Scientist: The target is Migration and invasion enhancer 1, from Thripinae.

Target sequence: MEGVPPELNIHVQYCTPCGGKRAFDRMAAAIQENVPTAKVTGEEDYRSGAFEVTINGKNVHSRLQTFMYPDVNDTVQAVKSISLGGPIPNSLQRSIFDCILS

Starting minibinder sequence: NLYSLFKLGNYRLERVLKLRPVSQKGKNYYVLVLEMKDEKSGALMMGHGVFDLNYNFIALVDADTQKPFKTSDAQRELLRRILIEEIKKRQ

In silico complex, binder last:
């Protein structure tokens, strides 16, 4: 039978003193809630400012390079698209605000 | 000299690390990535100066927490002038 979905692994390396653990937990929860078949893992990164996201080994976001967290909602949509057979994007959308101004 | 005029409490602007166009929730912004230094402790802090595409100030936020700082009219005008200078440098 065709159609066994590819394994979908999201891995995050984050700076805990920067608040990266909280950012990771929030993103992981949102992914798991919307795409329960995705495997989301994280680990601490010693590099200050790190929030580095890979999907199936492809680097899709670097806070070390962009100075920004990825947008949680757009990341969930990207993961959902990949789970349905879409390509892994070259980059995730960035986030600059908490949700206080909408 | 323009850059040295910007202060936020005990923080002074050390440098502009980057100017980035950013889309969030269907809106487009210019974002100044600012490195600031506490004059008393020497601690570094990263801020995002956020503007619309017409160079109007939207917010200055803490890059780690994403929470906004309170700003004065003078601070906002200095940041707008810094934005314009950074845009000029990249033309």
């Amino acid at each position: 039978m065709e159609g066994v979905p590819p394994e979908l692994n999201i891995h995050v390396q984050y700076c805990t003193p920067c608040g990266g653990k909280r950012a990771f937990d929030r993103m992981a929860a949102a992914i798991q809630e919307n795409v329960p078949t995705a495997k989301v893992t994280g680990e601490e990164d010693y590099r200050s400012g790190a929030f580095e996201v890979t999907i199936n080994g492809k680097n899709v976001h670097s806070r070390l390079q962009t100075f920004m967290y990825p947008d949680v909602n757009d990341t969930v949509q990207a993961v959902k698209s990949i789970s349905l057979g879409g390509p892994i994007p070259n980059s995730l959308q960035r986030s600059i605000f908490d949700c206080i101004l909408s | 000299n323009l850059y040295s005029l910007f202060k936020l409490g005990n923080y002074r602007l050390e440098r502009v690390l980057k100017l980035r166009p950013v889309s969030q929730k269907g809106k487009n912004y210019y974002v100044l990535v600012l490195e600031m230094k506490d004059e008393k402790s020497g601690a570094l802090m990263m801020g995002h100066g956020v503007f619309d595409l017409n160079y109007n100030f939207i917010a200055l936020v803490d890059a780690d927490t994403q929470k906004p700082f309170k700003t004065s009219d003078a601070q906002r005008e200095l940041l707008r002038r810094i934005l314009i200078e950074e845009i000029k440098k990249r033309q």

Colleague: All structures and effects on binding here are computed, not measured, and reflect how a structure prediction model rates the interface.

Scientist: What happens when the binder takes glutamine 24 to asparagine together with tyrosine 29 to leucine?

Colleague: Predicted binding is much weaker, so the starting sequence remains the working design. Binder Gln24 hydrogen-bonds to the backbone of target Ile96 and Phe97, and binder Tyr29 rests against both residues. Shorter side chains may not reach them, but the variant has no reliable placement, and neither mutation can be blamed alone.

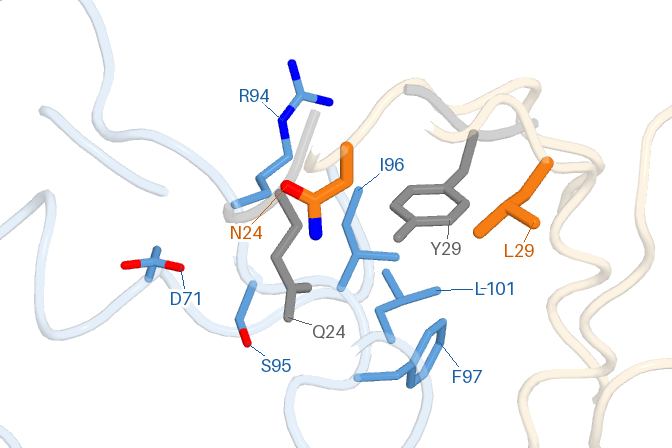
Glutamine 24 to asparagine and tyrosine 29 to leucine near target Ile96 and Phe97, with old side chains gray, new ones orange and target residues blue. In every panel, a dashed line is a polar contact in that particular model; the text follows the consensus of the predictions, so the two can differ.

Scientist: What about valine 33 to methionine, on the binder's second strand?

Colleague: Predicted affinity falls, and valine stays. Val33 touches target Phe67, whereas the variant cannot be positioned with confidence. A longer, more flexible side chain may fit poorly beside that ring.

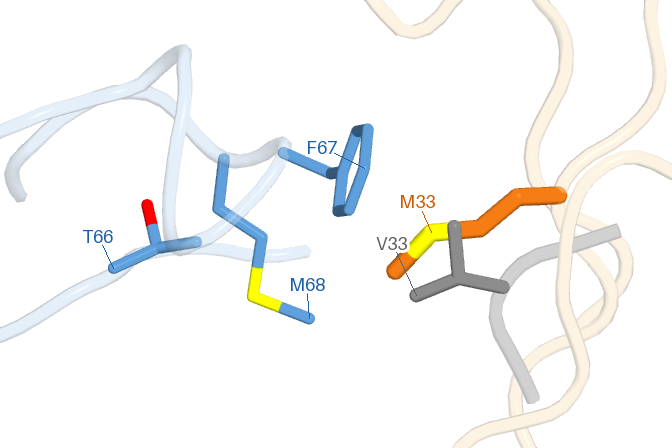
Valine 33 to methionine, with target Thr66, Phe67 and Met68.

Scientist: And leucine 17 to valine, on the first strand?

Colleague: That variant is inferior by the score and is dropped. Binder Leu17 also meets target Phe67. Valine may be too short to do the same, though the new arrangement is too uncertain to tell.

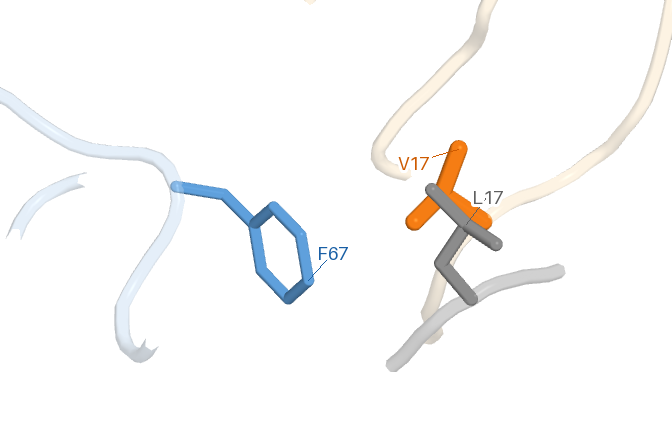
Leucine 17 to valine beside target Phe67.

Scientist: How does the binder fare with arginine 20 to methionine plus isoleucine 58 to valine?

Colleague: Predicted binding is improved, and both mutations enter the working design. On the first strand, Arg20 lies against target Met68 but puts its positive charge near target Arg94. Methionine keeps the Met68 contact without the charge. On the fourth strand, Ile58 touches target Phe97, while Val58 has no consistent partner. Relief of repulsion is a plausible reason for the gain, but the mutations are not tested separately.

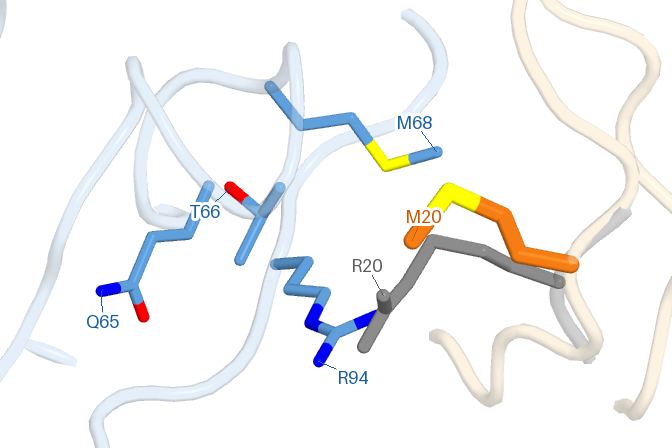
Arginine 20 to methionine, with target Met68 and Arg94.

Scientist: What comes of methionine 46 to tyrosine with glutamine 66 to glutamate?

Colleague: Predicted affinity falls sharply, and neither is kept. Met46, on the binder's third strand, contacts target Phe67. Gln66, in a binder loop, hydrogen-bonds to the backbone and side chain of target Ser95 and leans on Phe97 and Asp98. Added bulk or charge could disturb these contacts, but there is no dependable model of the new complex.

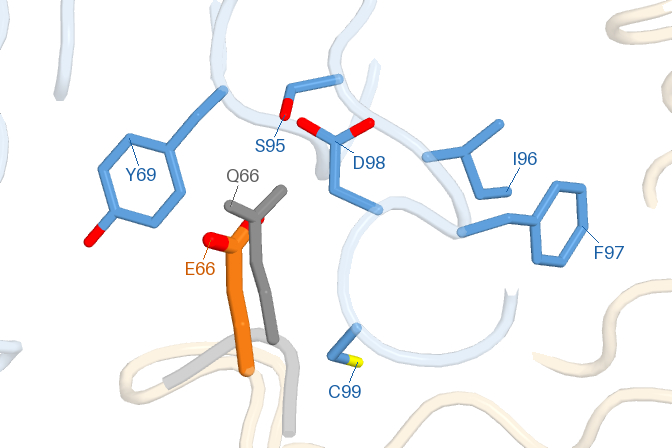
Glutamine 66 to glutamate, with target Ser95, Phe97 and Asp98.

Scientist: In that binder loop, what about alanine 63 to glutamine and aspartate 64 to asparagine?

Colleague: The variant is predicted to bind more weakly and is set aside. Gln63 keeps alanine's backbone hydrogen bond to target Arg63 and reaches target Phe67, bonding to its backbone. Asn64 still touches target Cys18, but aspartate's salt bridge with Arg63 becomes an ordinary hydrogen bond. Losing the charge pair may outweigh the additions, although either mutation could be responsible.

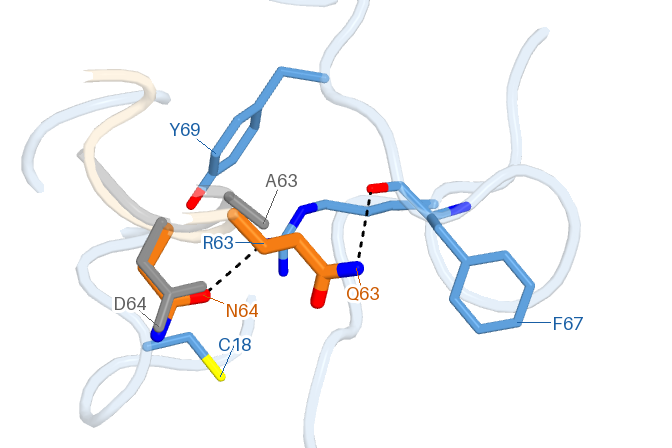
Alanine 63 to glutamine and aspartate 64 to asparagine, with target Cys18, Arg63 and Phe67.

Scientist: How does glutamine 66 to histidine compare with the working design?

Colleague: Predicted binding is reduced, so glutamine remains. Histidine lies along target Ser95 through Asp98 and hydrogen-bonds to Asp98, but gives up glutamine's bonds to Ser95. Those particular bonds seem to matter more than broad contact with this target loop.

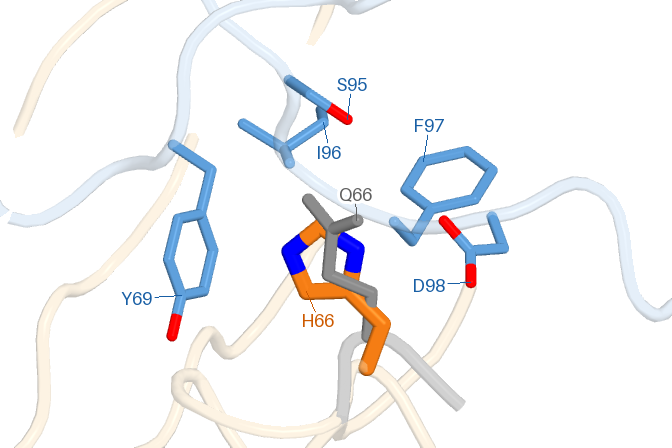
Glutamine 66 to histidine, with target Ser95 through Asp98.

Scientist: And glutamine 66 to glutamate by itself?

Colleague: It is inferior by the score and is not adopted. Glutamate forms a salt bridge with target Arg26, touches Tyr69 and still bonds to the Ser95 side chain, but the bond to the Ser95 backbone disappears. Glutamine's amide can donate a hydrogen bond to a backbone carbonyl and charged glutamate cannot, which may explain the difference.

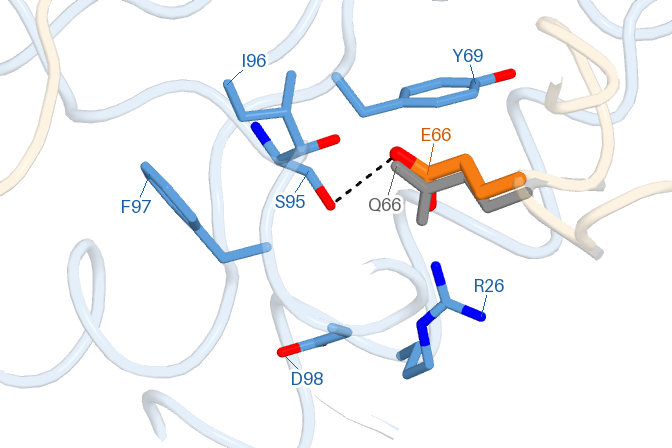
Glutamine 66 to glutamate, with target Arg26, Tyr69 and Ser95.

Scientist: What does alanine 63 to valine do?

Colleague: Predicted binding is far weaker, and alanine stays. Both binder residues make the same backbone hydrogen bond to target Arg63, so the contacts do not explain the drop. The loop may have little tolerance for a larger side chain here.

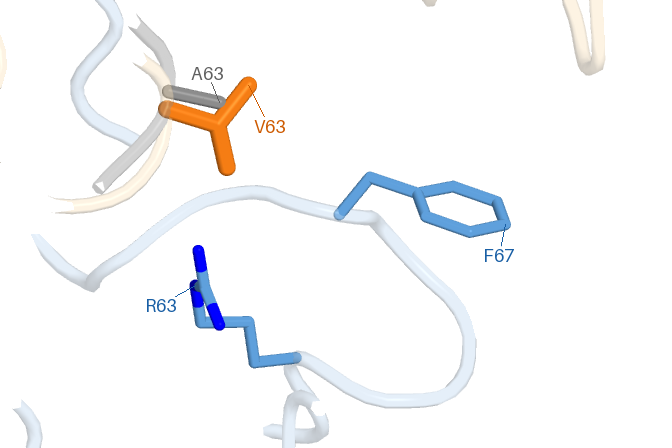
Alanine 63 to valine, with target Arg63 and Phe67.

Scientist: What about valine 61 to isoleucine, on the binder's fourth strand?

Colleague: Predicted affinity rises, and Ile61 joins the working design. Either side chain meets target Phe97, but the extra carbon may fill the space better. Nearby, binder Gln66 gains a hydrogen bond to the backbone of target Ile96, while it and binder Val50 lose contact with Phe97.

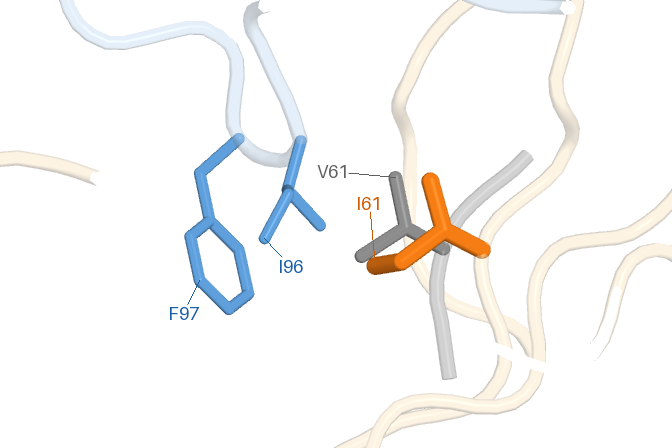
Valine 61 to isoleucine, with target Ile96 and Phe97.

Scientist: And valine 31 to aspartate, on the second strand?

Colleague: This variant is predicted to bind much more weakly, so it is discarded. Binder Val31 sits against target Met68 and Ile96, which aspartate only grazes, and binder Tyr29 loses Ile96 too. A carboxylate is costly to pull out of water and probably suits these nonpolar neighbours poorly.

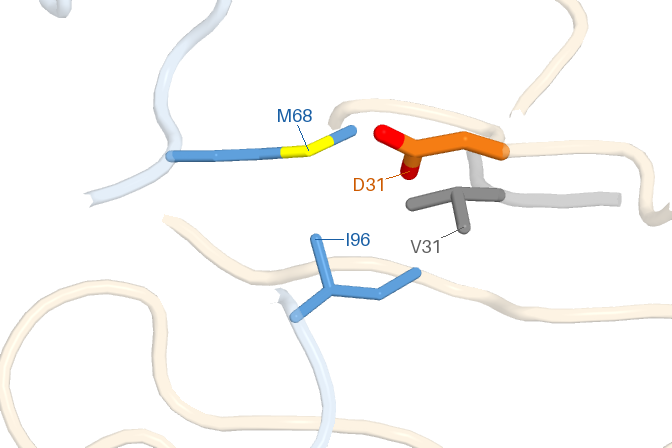
Valine 31 to aspartate, with target Met68 and Ile96.

Scientist: With Ile61 now in the binder, how does glutamine 66 to glutamate fare?

Colleague: Predicted binding is greatly reduced, and glutamine is retained. Glutamate again pairs with target Arg26, but now forfeits backbone bonds to both Ser95 and Ile96. The binder shifts, and its Gln24 loses the bond to the target Phe97 backbone. The salt bridge apparently cannot make up for this network.

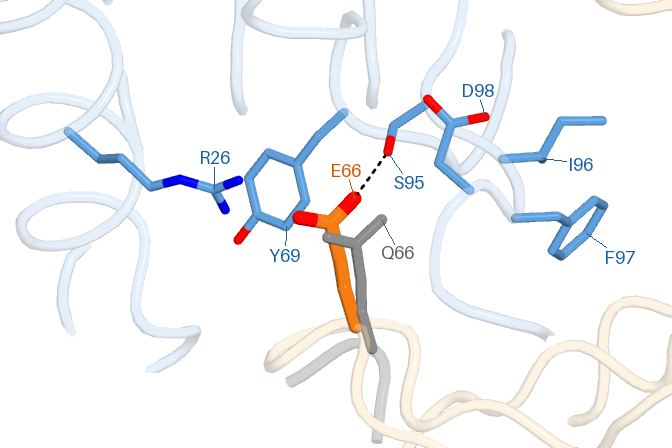
Glutamine 66 to glutamate, with target Arg26, Ser95 and Ile96.

Scientist: What is the effect of valine 22 to isoleucine, on the first strand?

Colleague: Predicted affinity falls, so the binder keeps Val22. Isoleucine preserves valine's contacts with target Met68 and Ile96 and adds one with Arg94. Nothing there accounts for the decline, and an added contact need not mean a better fit.

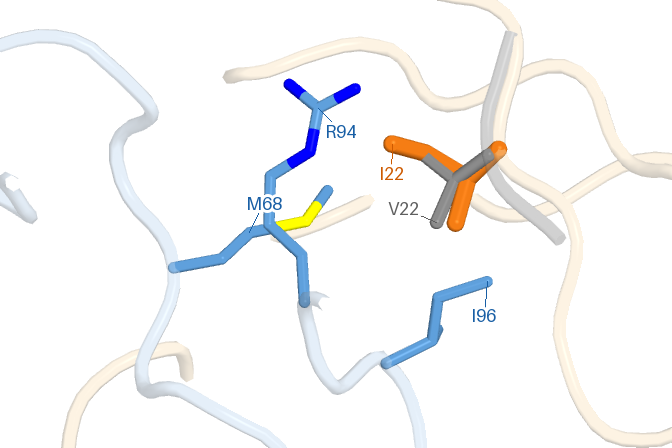
Valine 22 to isoleucine, with target Met68, Arg94 and Ile96.

Scientist: What about glutamine 66 to glycine?

Colleague: The variant is far inferior by the score and goes no further. Glycine only brushes target Phe97, Asp98 and Cys99, and the hydrogen bonds to Ser95 and Ile96 vanish. As with histidine and glutamate, the likely cost is the lost hold on the target backbone. Glycine may also loosen the binder loop.

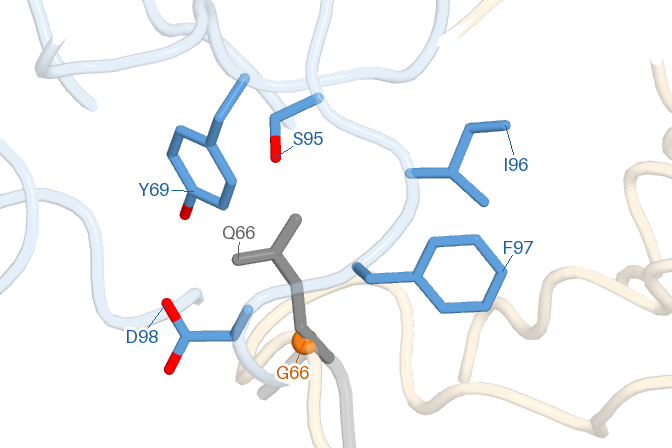
Glutamine 66 to glycine, with target Ser95 through Asp98.

Scientist: On the binder's third strand, what does histidine 48 to glutamate do?

Colleague: Predicted binding is much weaker, and the mutation is left out. His48 hydrogen-bonds to the backbone of target Phe67 and rests against Met68. The variant's placement is uncertain, but a negative charge in place of a ring probably suits this largely nonpolar patch badly.

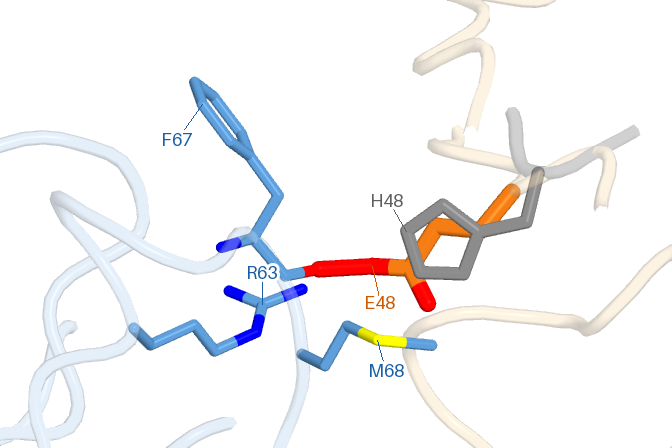
Histidine 48 to glutamate, with target Arg63, Phe67 and Met68.

Scientist: And histidine 48 to tyrosine?

Colleague: That variant is predicted to bind more tightly and becomes the working design. Tyrosine keeps the bond to the target Phe67 backbone and the Met68 contact, and also nestles against Phe67 and Ile96. Its larger ring seems to bridge the two target loops without sacrificing the polar link.

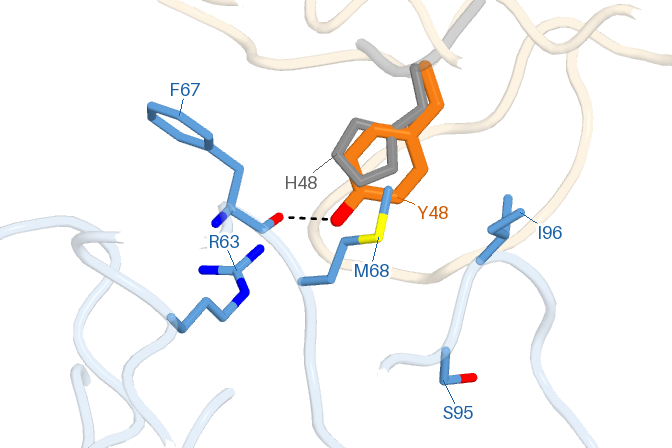
Histidine 48 to tyrosine, with target Phe67, Met68 and Ile96.

Scientist: What happens with glutamine 24 to tyrosine?

Colleague: Predicted affinity falls steeply, so Gln24 stays. Glutamine bonds to the backbone of both target Ile96 and Phe97. Tyrosine lies against those residues but keeps only the Phe97 bond, and binder Val31 and Tyr48 lose touch with Ile96. The bulky ring may displace the target loop from its other partners.

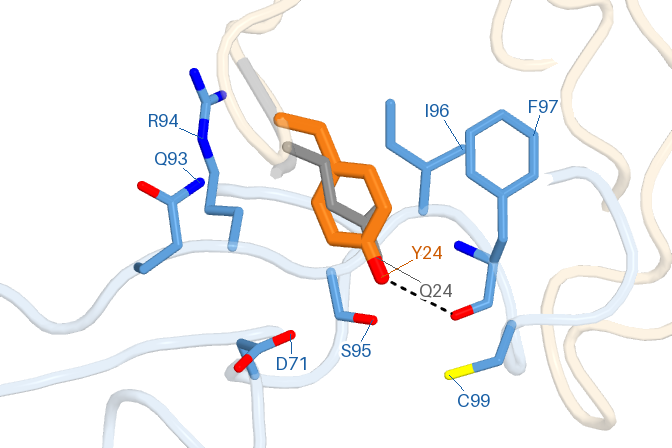
Glutamine 24 to tyrosine, with target Ser95, Ile96 and Phe97.

Scientist: How about lysine 18 to tyrosine, on the binder's first strand?

Colleague: Predicted binding is reduced, and lysine remains. Both side chains touch target Phe67, so the contacts offer no clear reason. Lysine's long carbon chain may already supply the nonpolar surface needed there.

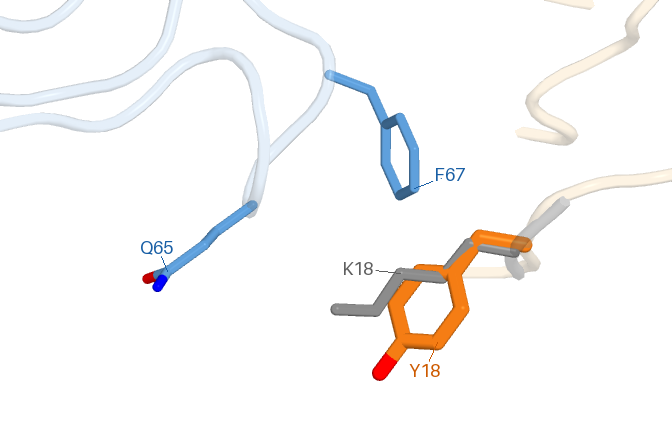
Lysine 18 to tyrosine, with target Gln65 and Phe67.

Scientist: And serine 23 to glutamine together with isoleucine 61 to histidine?

Colleague: The pair is far inferior by the score, and neither is carried forward. Binder position 23, on the first strand, hardly reaches target Arg94 either way. His61 still meets target Phe97 and adds a bond to the Ile96 backbone, but binder Pro21 loses its backbone bond to Arg94, and binder Met20 leaves target Phe67. A polar ring may fit less well than isoleucine, though the two mutations' effects cannot be separated.

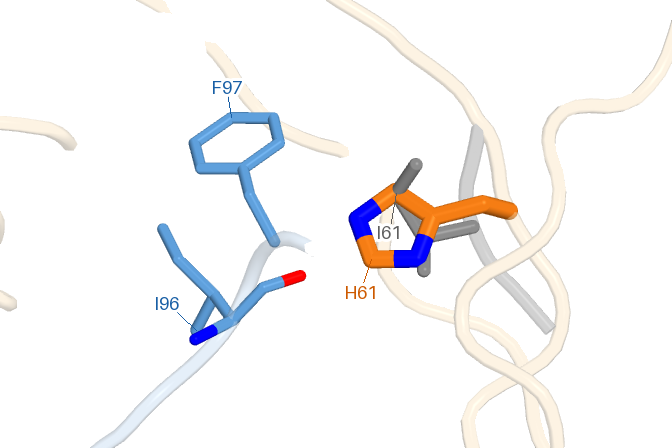
Isoleucine 61 to histidine, with target Ile96 and Phe97.

Scientist: Which design comes out best overall?

Colleague: It is the working design carrying arginine 20 to methionine, histidine 48 to tyrosine, isoleucine 58 to valine and valine 61 to isoleucine. Its predicted binding is much stronger than that of the starting design, and its interface is modelled with confidence.

Final sequence: NLYSLFKLGNYRLERVLKLMPVSQKGKNYYVLVLEMKDEKSGALMMGYGVFDLNYNFVALIDADTQKPFKTSDAQRELLRRILIEEIKKRQ

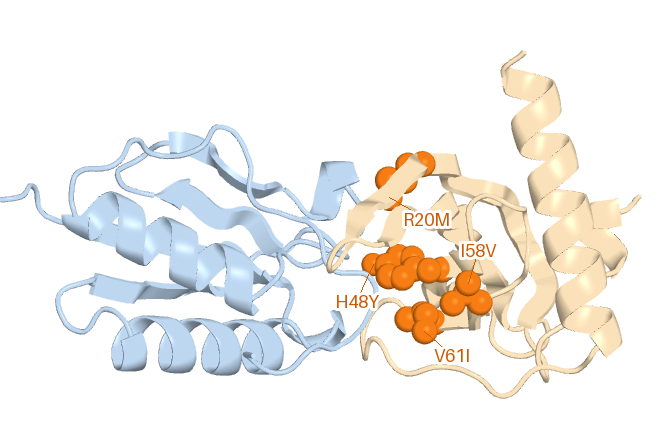
The whole final complex, with the target pale blue, the binder pale orange and side chains that differ from the start as orange spheres.

Scientist: So what does this target want from a binder?

Colleague: The predictions favor a largely nonpolar sheet that receives two target loops, one bearing Phe67 and Met68, the other Ile96 and Phe97. On the binder, Leu17, Lys18, Val33 and Met46 meet Phe67, while the compact Val22 and Val31 touch both Met68 and Ile96. Binder Tyr29 and Ile61 cover Phe97. At binder position 48, tyrosine is favored, combining a hydrogen bond with contact to both loops. An uncharged side chain looks suitable at position 20, near target Arg94, though that evidence comes from a paired mutation.

Around this patch, the predictions favor binder glutamines at 24 and 66 that bond to the target backbone, a small alanine at 63, and probably an aspartate at 64 to pair with target Arg63. They argue against negative charge at binder positions 31, 48 and 66, extra bulk at 22, 33 and 63, a shorter side chain at 17, and tyrosine at 18 or 24. They also disfavor trading the glutamines' hydrogen bonds to the target backbone for broader contact or a new salt bridge.